Biochemist: How does a small protein grip a helical surface where greasy side chains lie among acids and histidines? That is the problem posed by this hemerythrin-like domain-containing protein from Magnetospirillum.

The target sequence is MLVTWNDDYTLGYRVVDDGHALVIDAINRLNRANSRAHRDGEVAGLLPLLENRLTQQFAEEESFLRLLGSHNQDEHIFEHQHLLSVLSHLRLLFGRGEDVAGALMLNLVCYLVSHLRGTDWDEYGGAGTRRAA

The starting 94-residue minibinder is SIKDEVWRYYSKLGFSGVLFYDVGNPDSKTIFGVAVKNDGSEIILFSVDKETGTLTIIEDLESFEEEVREDKKLSPIAKRFIIKQVRSLVEYFQ

Folding the sequences together gives this model.
């Protein structure tokens, strides 16, 4: 089990926290899938879910950053666009019969670590969150 | 496509995590990427020439980061992202 949801992943903004919870759940489901059939079953459900939900969540986050006048908007948008492009590519490969669960899980792990500890933490304030708590 | 060919090549070698870093880089000749076995026992850093399809294995993380930094067409945002992502991946398996 790679990641367990806990308060350490909560930044205090619902739109951001909802996106993190979705990604953590996906990572854990992929990590628990221990056969090709299990991996394919999880991927078949997760890819459309992630693509649909993260597209909406990223649009909401980007709107929120614009309202705040964030100086890091371009970096957030770039990271969001990268993950959506990965999902699109993996969906194509999955439709062709490839086993994409490993690549999907690793991209989500990298996104969670990089985005949570970097871009979202800096913007929504890992340090600022500590002050608000 | 070139990404599909590289994906199939590494899949046949037992790599199940092939990652490409090509978003936001339409003018770059080079796609940077990483191939990982599920257990992390082998990690290959690579680049692919978009025009020729030539796959080049990059020896280590320092060399990979230097090649990313030296790319003439990648934006500063793309360079920082690629380096951060690949470092995170390598460190995850440490």
């Amino acid at each position: 089990m790679l990641v367990t949801w806990n308060d350490d992943y909560t930044l205090g903004y619902r739109v951001v926290d909802d996106g993190h919870a979705l990604v953590i759940d996906a990572i854990n489901r992929l990590n628990r899938a221990n056969s090709r059939a299990h991996r394919d079953g999880e991927v078949a459900g997760l890819l459309p879910l992630l693509e649909n939900r993260l597209t909406q969540q990223f649009a909401e986050e980007e709107s929120f950053l614009r309202l705040l006048g964030s100086h890091n908007q371009d970096e957030h948008i770039f990271e969001h666009q990268h993950l959506l492009s990965v999902l699109s590519h993996l969906r194509l490969l999955f439709g062709r019969g490839e086993d994409v669960a490993g690549a999907l899980m690793l991209n989500l792990v990298c996104y969670l670590v990089s985005h949570l500890r970097g871009t979202d933490w800096d913007e929504y304030g890992g340090a600022g969150t500590r002050r608000a708590a | 496509s070139i990404k599909d060919e590289v994906w199939r090549y590494y899949s046949k070698l037992g790599f199940s995590g092939v990652l490409f870093y090509d978003v936001g880089n339409p003018d770059s000749k080079t796609i940077f990427g990483v191939a990982v076995k599920n257990d992390g026992s082998e990690i290959i850093l690579f680049s692919v020439d978009k025009e020729t399809g030539t796959l080049t294995i990059i020896e280590d993380l320092e060399s990979f980061e230097e090649e990313v930094r030296e790319d003439k067409k990648l934006s500063p945002i793309a360079k920082r992202f690629i380096i951060k992502q690949v470092r995170s991946l390598v460190e995850y398996f440490q």

Structural biologist: Every structure and effect here comes from comparing computed models, not from measurement. Swaps are always in the binder, and each mutant is judged against the reference, the best design so far.

Biochemist: Take F20L, F81V and S88D. Strand 1's Phe20 touches target His89. In helix 3, Phe81 meets target Phe78, Glu79 and His82, while Ser88 grazes target Val113. What would you expect for binding?

Structural biologist: It is predicted to strengthen, making this the reference. Asp88 hydrogen-bonds to target Ser114, Val81 keeps target Phe78 and Glu79, and Leu20 only brushes target His82. Binder Lys84 also gains a hydrogen bond to that serine. These bonds may help, but no swap can be credited alone.

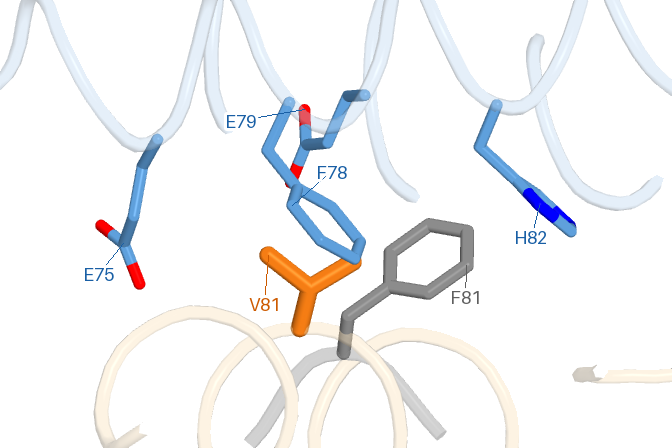
F81V beside target Glu75, Phe78, Glu79 and His82, with the old side chain gray, the new orange and target residues blue. In every panel, a dashed line is a polar contact in that particular model; only those that persist from model to model count as bonds in the text.

Biochemist: Judge S16K with K37R, both in loops. Ser16 bonds backbone to backbone with target Ala103, and Lys37 has no lasting contact. Does binding drop?

Structural biologist: No, predicted binding holds steady, and the reference stays. Lys16 keeps the bond, which needs no particular side chain, and Arg37 finds no regular partner either.

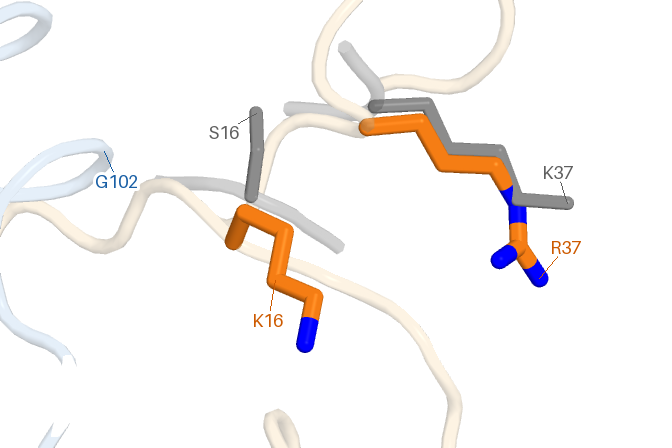
S16K and K37R, shown with target Gly102.

Biochemist: Helix 3's Leu89 rests against target Leu106 and Cys110. Is L89Q a good or bad idea?

Structural biologist: Bad, as modelled binding drops. Gln89 retains target Cys110 but loses Leu106, and binder Lys84 loses a hydrogen bond to target Ser114. An amide probably suits this greasy patch poorly.

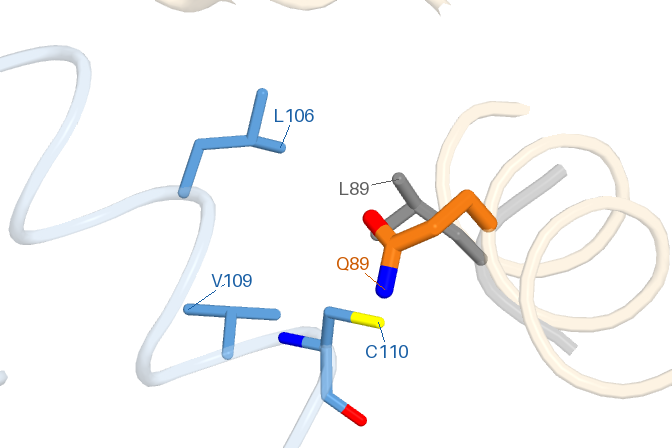
L89Q with target Leu106, Val109 and Cys110.

Biochemist: Helix 3's Lys84 forms a salt bridge with target Glu79 and hydrogen bonds with target Ser114 and Thr119. How does K84M affect recognition?

Structural biologist: Recognition is predicted to suffer. Met84 merely skims target Glu79 and Ser114. It has similar reach but neither charge nor hydrogen-bond donors, which likely explains the loss.

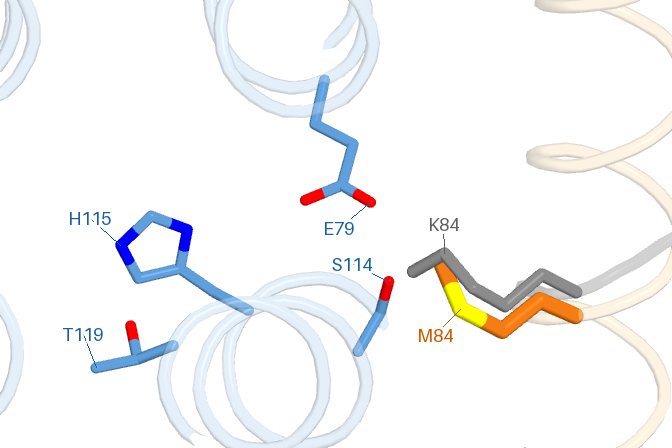
K84M with target Glu79, Ser114, His115 and Thr119.

Biochemist: Strand 1's Leu19 touches target Cys110, and binder Val81 touches target Phe78 and Glu79. What should L19M with V81F do to binding?

Structural biologist: The models expect it to weaken. Met19 adds target Leu106 and Asn107, and Phe81 regains target His82, but binder Val18 loses its backbone bond to target Asn107. Extra bulk at either position may shift how the binder sits.

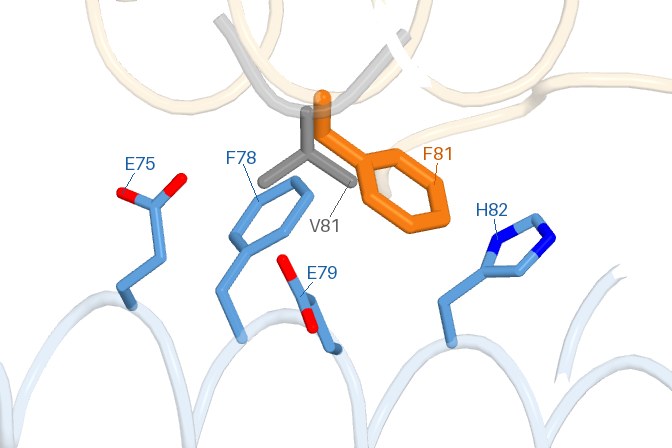
V81F with target Glu75, Phe78, Glu79 and His82.

Biochemist: Consider W7F, Y21V and K84A. Helix 1's Trp7 lies against target Leu93, Asp99, Val100 and Ala103, strand 1's Tyr21 meets target His82, and Lys84 has its polar network. Does binding fall?

Structural biologist: Yes, in the prediction. Phe7 loses target Asp99, Val21 still meets the histidine, and Ala84 scarcely reaches target Ser114. Losing lysine's bonds is a plausible cause, given K84M, though the other swaps may contribute.

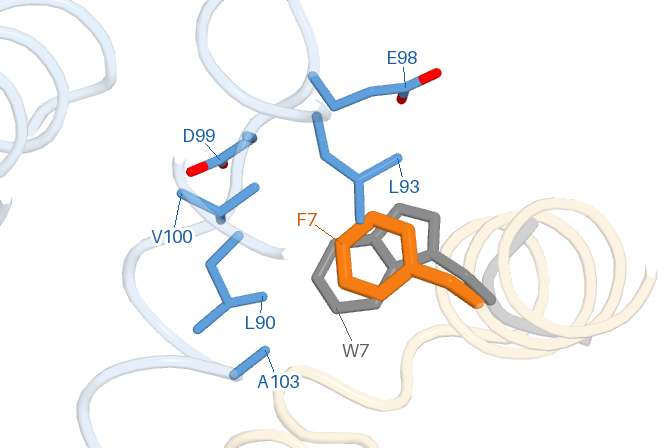
W7F with target Leu90, Leu93, Glu98, Asp99, Val100 and Ala103.

Biochemist: Now pair K84M with F93E. Lys84 holds that same network, and helix 3's Phe93 contacts target Leu2 and Leu106. Good idea or bad?

Structural biologist: Bad, with a large predicted drop. Met84 lacks the network, Glu93 hardly meets target Leu106, and binder Asp88 lets go of target Ser114. K84M alone costs less, suggesting an added penalty for putting a carboxylate beside leucines.

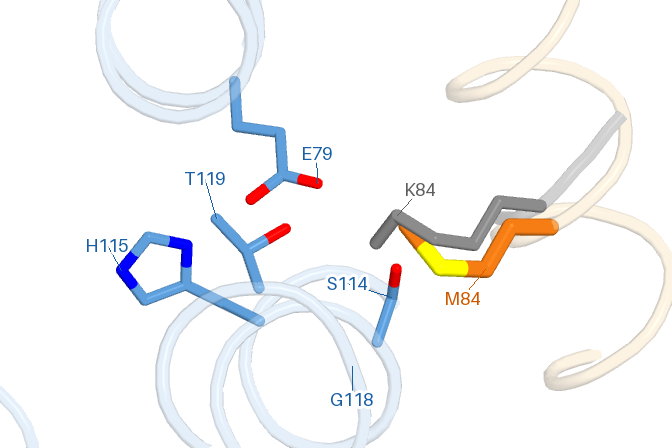
K84M with target Glu79, Ser114, His115, Gly118 and Thr119.

Biochemist: Strand 1's Gly17 grazes target Gly102, Ala103 and Leu106. I wonder what G17K does to recognition.

Structural biologist: Predicted recognition improves, and this becomes the reference. Lys17 lies against target Gly102, Met105 and Leu106. No salt bridge appears, so the benefit probably comes from its hydrocarbon stem covering surface that glycine leaves open.

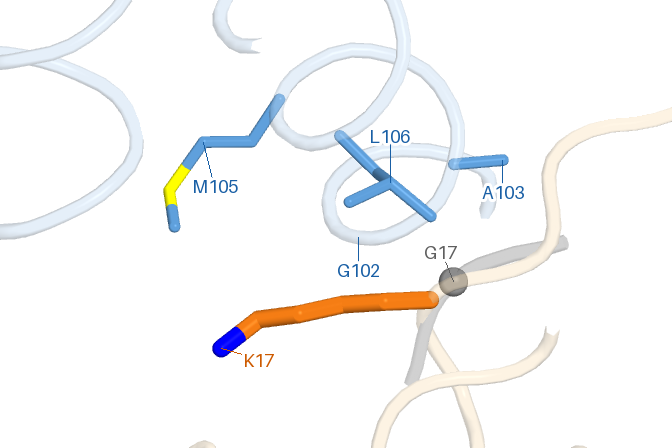
G17K with target Gly102, Ala103, Met105 and Leu106.

Biochemist: What do you expect from I77G, V81A and Q85D in helix 3? Ile77 and Val81 together cover target Asp74, Glu75, Phe78 and Glu79, while Gln85 meets target Cys110 and Ser114.

Structural biologist: Much weaker predicted binding. The binder cannot be placed reliably, so its new contacts are unknown. Stripping the cover from target Phe78 and putting glycine in a helix could both hurt, as could the added acid.

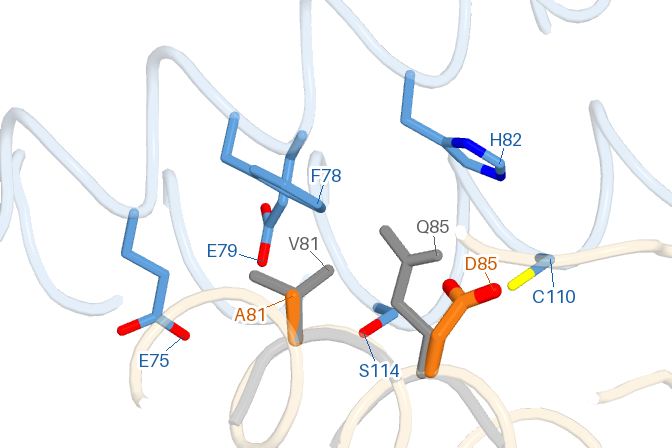
Q85D and V81A overlaid on the reference pose, with target Glu75, Phe78, Glu79, His82, Cys110 and Ser114.

Biochemist: Judge L19F with A78F. Leu19 now contacts target Leu106, Asn107 and Cys110, and helix 3's Ala78 contacts target Phe78. Does affinity decline?

Structural biologist: Yes, computed affinity falls sharply. Both rings keep those partners, but binder Val23 loses target Phe78 and binder Gln85 loses target Ser114. One or both rings may be too large for the space.

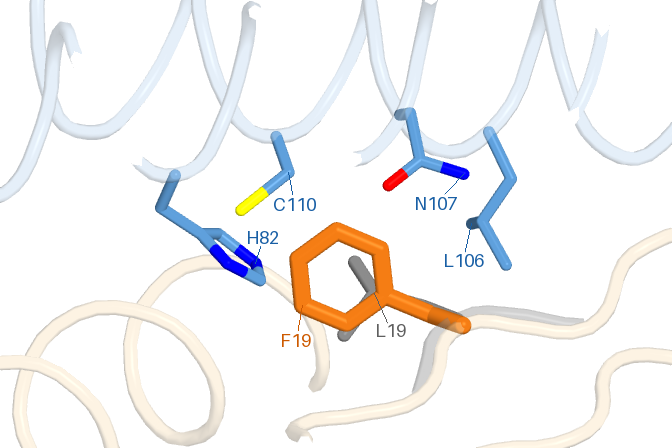
L19F with target His82, Leu106, Asn107 and Cys110.

Biochemist: R8L with K17R: good move or bad? Helix 1's Arg8 forms a salt bridge with target Glu98, and Lys17 covers target Gly102, Met105 and Leu106.

Structural biologist: Bad, since predicted binding weakens. Arg17 keeps the same partners, whereas Leu8 only brushes the glutamate. The lost charge pair is the likelier cause, although it is not isolated.

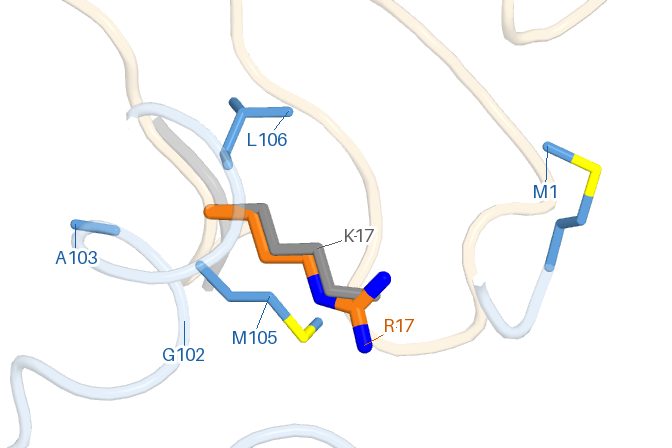
K17R with target Met1, Gly102, Ala103, Met105 and Leu106.

Biochemist: Help me understand V18L with F93L. Strand 1's Val18 skims target Ala103, Leu106 and Asn107, and Phe93 rests on target Leu106. How does recognition fare?

Structural biologist: It improves in the models, and both swaps enter the reference. Leu18 makes a backbone hydrogen bond to target Asn107, while binder Leu93 only grazes target Leu106. Target Glu98 gains a hydrogen bond from binder Trp7 and loses its bridge to binder Arg8. The strand may sit better, through either swap.

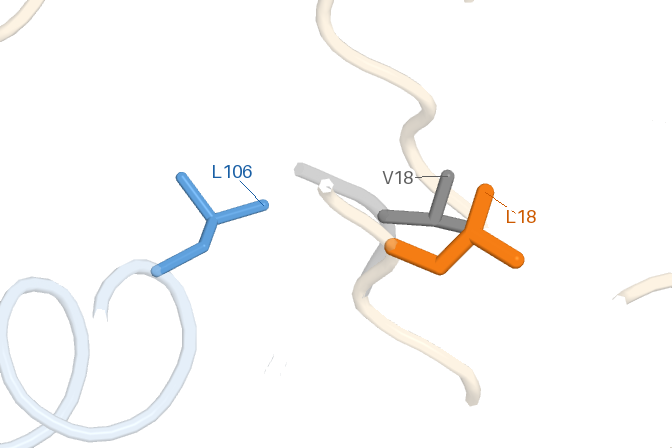
V18L with target Leu106.

Biochemist: Helix 1's Lys3 leans on target His89, and binder Tyr21 on target His82. What would K3R with Y21L do to binding, if anything?

Structural biologist: Weaken it, according to the prediction. Both replacements keep their histidines, so local contacts explain little. Farther off, binder Ile77 and Arg80 lose target Glu75, breaking the arginine's salt bridge, which may matter.

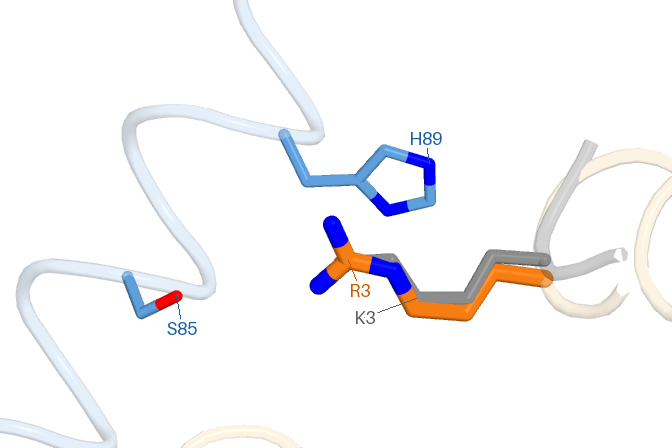
K3R with target Ser85 and His89.

Biochemist: Assess L19Y with L20G. Leu19 touches target Asn107 and Cys110, and Leu20 just reaches target His82. Is binding reduced?

Structural biologist: Yes, it is predicted to drop. Yet Tyr19 makes backbone hydrogen bonds with target His82 and Asn107 and meets target Val86, His89, Leu90, Leu93 and Ala103, while Gly20 stays marginal. Those gains don't explain the decline. Perhaps glycine destabilizes the strand.

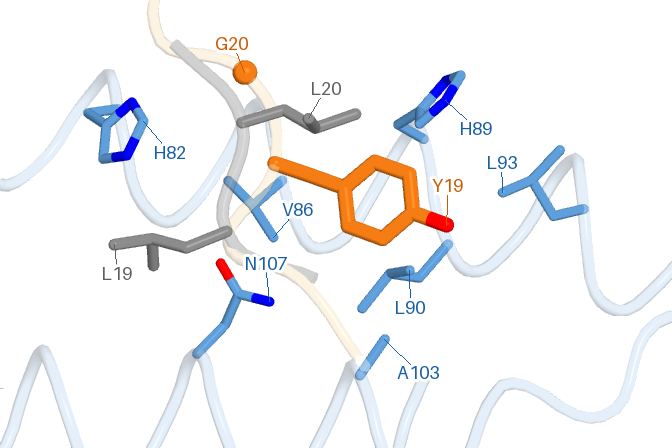
L19Y and L20G with target His82, Val86, His89, Leu90, Leu93, Ala103 and Asn107.

Biochemist: Are V36I, K84L and L89K a good or bad combination? Strand 2's Val36 touches target Leu106, Lys84 bonds to target Glu79, Ser114 and Thr119, and Leu89 covers target Leu106 and Cys110.

Structural biologist: Bad. Predicted binding falls steeply, and no trustworthy arrangement of the complex emerges. Removing charge from a polar site while adding it to a greasy one probably hurts, consistent with K84M and L89Q.

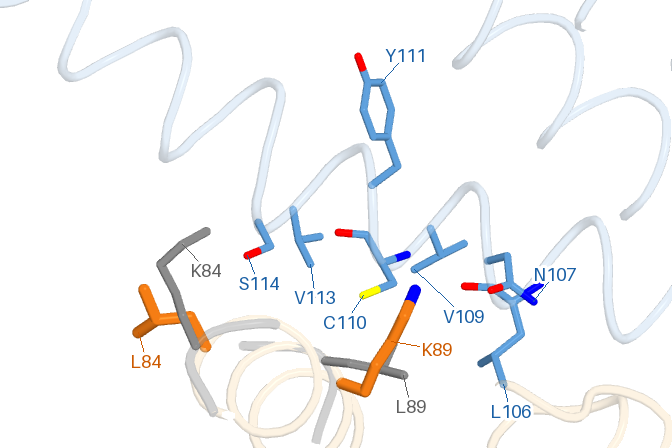
L89K and K84L overlaid on the reference pose, with target Leu106, Asn107, Val109, Cys110, Tyr111, Val113 and Ser114.

Biochemist: Back to binder Ser16 and its backbone bond with target Ala103. What is the effect of S16R on recognition?

Structural biologist: Modelled recognition looks essentially the same, so the reference stands. Arg16 keeps that bond and forms a salt bridge with target Asp99, but also approaches target Arg39. Attraction and repulsion may cancel.

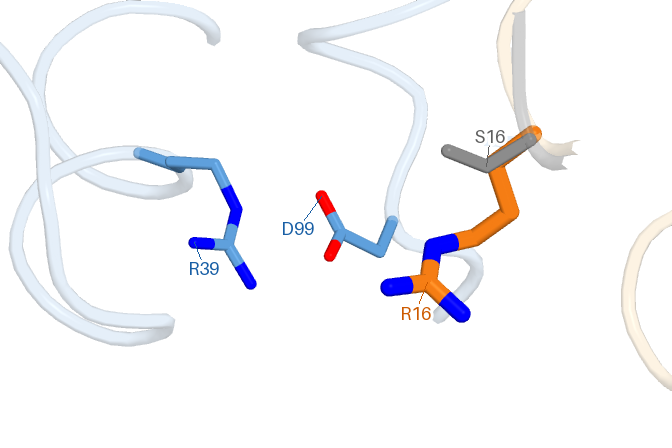
S16R with target Arg39 and Asp99.

Biochemist: What would you expect of W7H, K17P and Y21W? Trp7 covers target Leu93, Asp99, Val100 and Ala103 and bonds to target Glu98. Lys17 meets target Gly102 and Leu106, and Tyr21 target His82.

Structural biologist: Little change in predicted binding, so they are not carried forward. His7 keeps only target Leu93 and Val100, Pro17 makes glancing contacts, and its neighbours lose their backbone bonds to target Ala103 and Asn107. Trp21 gains a backbone hydrogen bond with target His82 and reaches target Ser85 and Val86, possibly compensating.

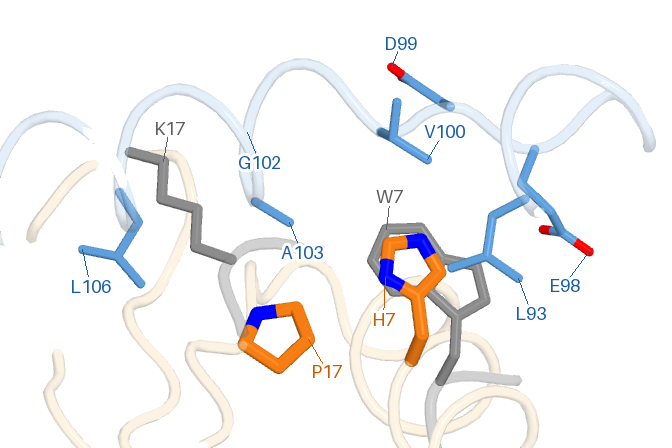
W7H and K17P with target Leu93, Glu98, Asp99, Val100, Gly102, Ala103 and Leu106.

Biochemist: Which design is best overall?

Structural biologist: The one carrying G17K, V18L, F20L, F81V, S88D and F93L. It is predicted to bind far better than the start, with a confidently modelled interface.

Its sequence is SIKDEVWRYYSKLGFSKLLLYDVGNPDSKTIFGVAVKNDGSEIILFSVDKETGTLTIIEDLESFEEEVREDKKLSPIAKRVIIKQVRDLVEYLQ

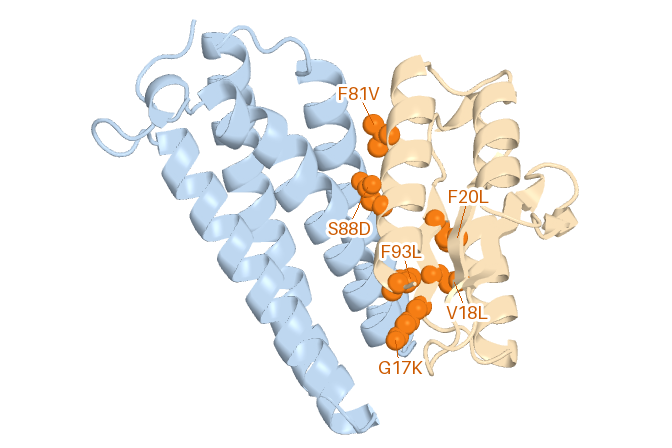
The final complex, with the target pale blue, the binder pale orange and side chains that differ from the start as orange spheres.

Biochemist: So what does this target want from a binder?

Structural biologist: On binder helix 3, the predictions favor lysine at 84 for target Glu79, Ser114 and Thr119, and hydrophobic leucine at 89 for target Leu106 and Cys110. On strand 1, lysine at 17 beats glycine, apparently through packing. Single swaps support all three.

Combined swaps give softer guidance. They favor modest nonpolar side chains at binder 77, 78 and 81 around target Phe78, a hydrogen-bonding aspartate at 88, leucines at 18 to 20, an aromatic ring at 21 and a nonpolar residue at 93. The best model also keeps binder Trp7 against target Leu93 and Val100, along with backbone bonds to target Ala103 and Asn107.

The predictions argue against polar groups at binder 89, an acid at 93, removing the charge at 84 and, less certainly, extra bulk at 19 or 78. Added contacts alone are not enough, and a new salt bridge may bring nothing when a like charge sits beside it.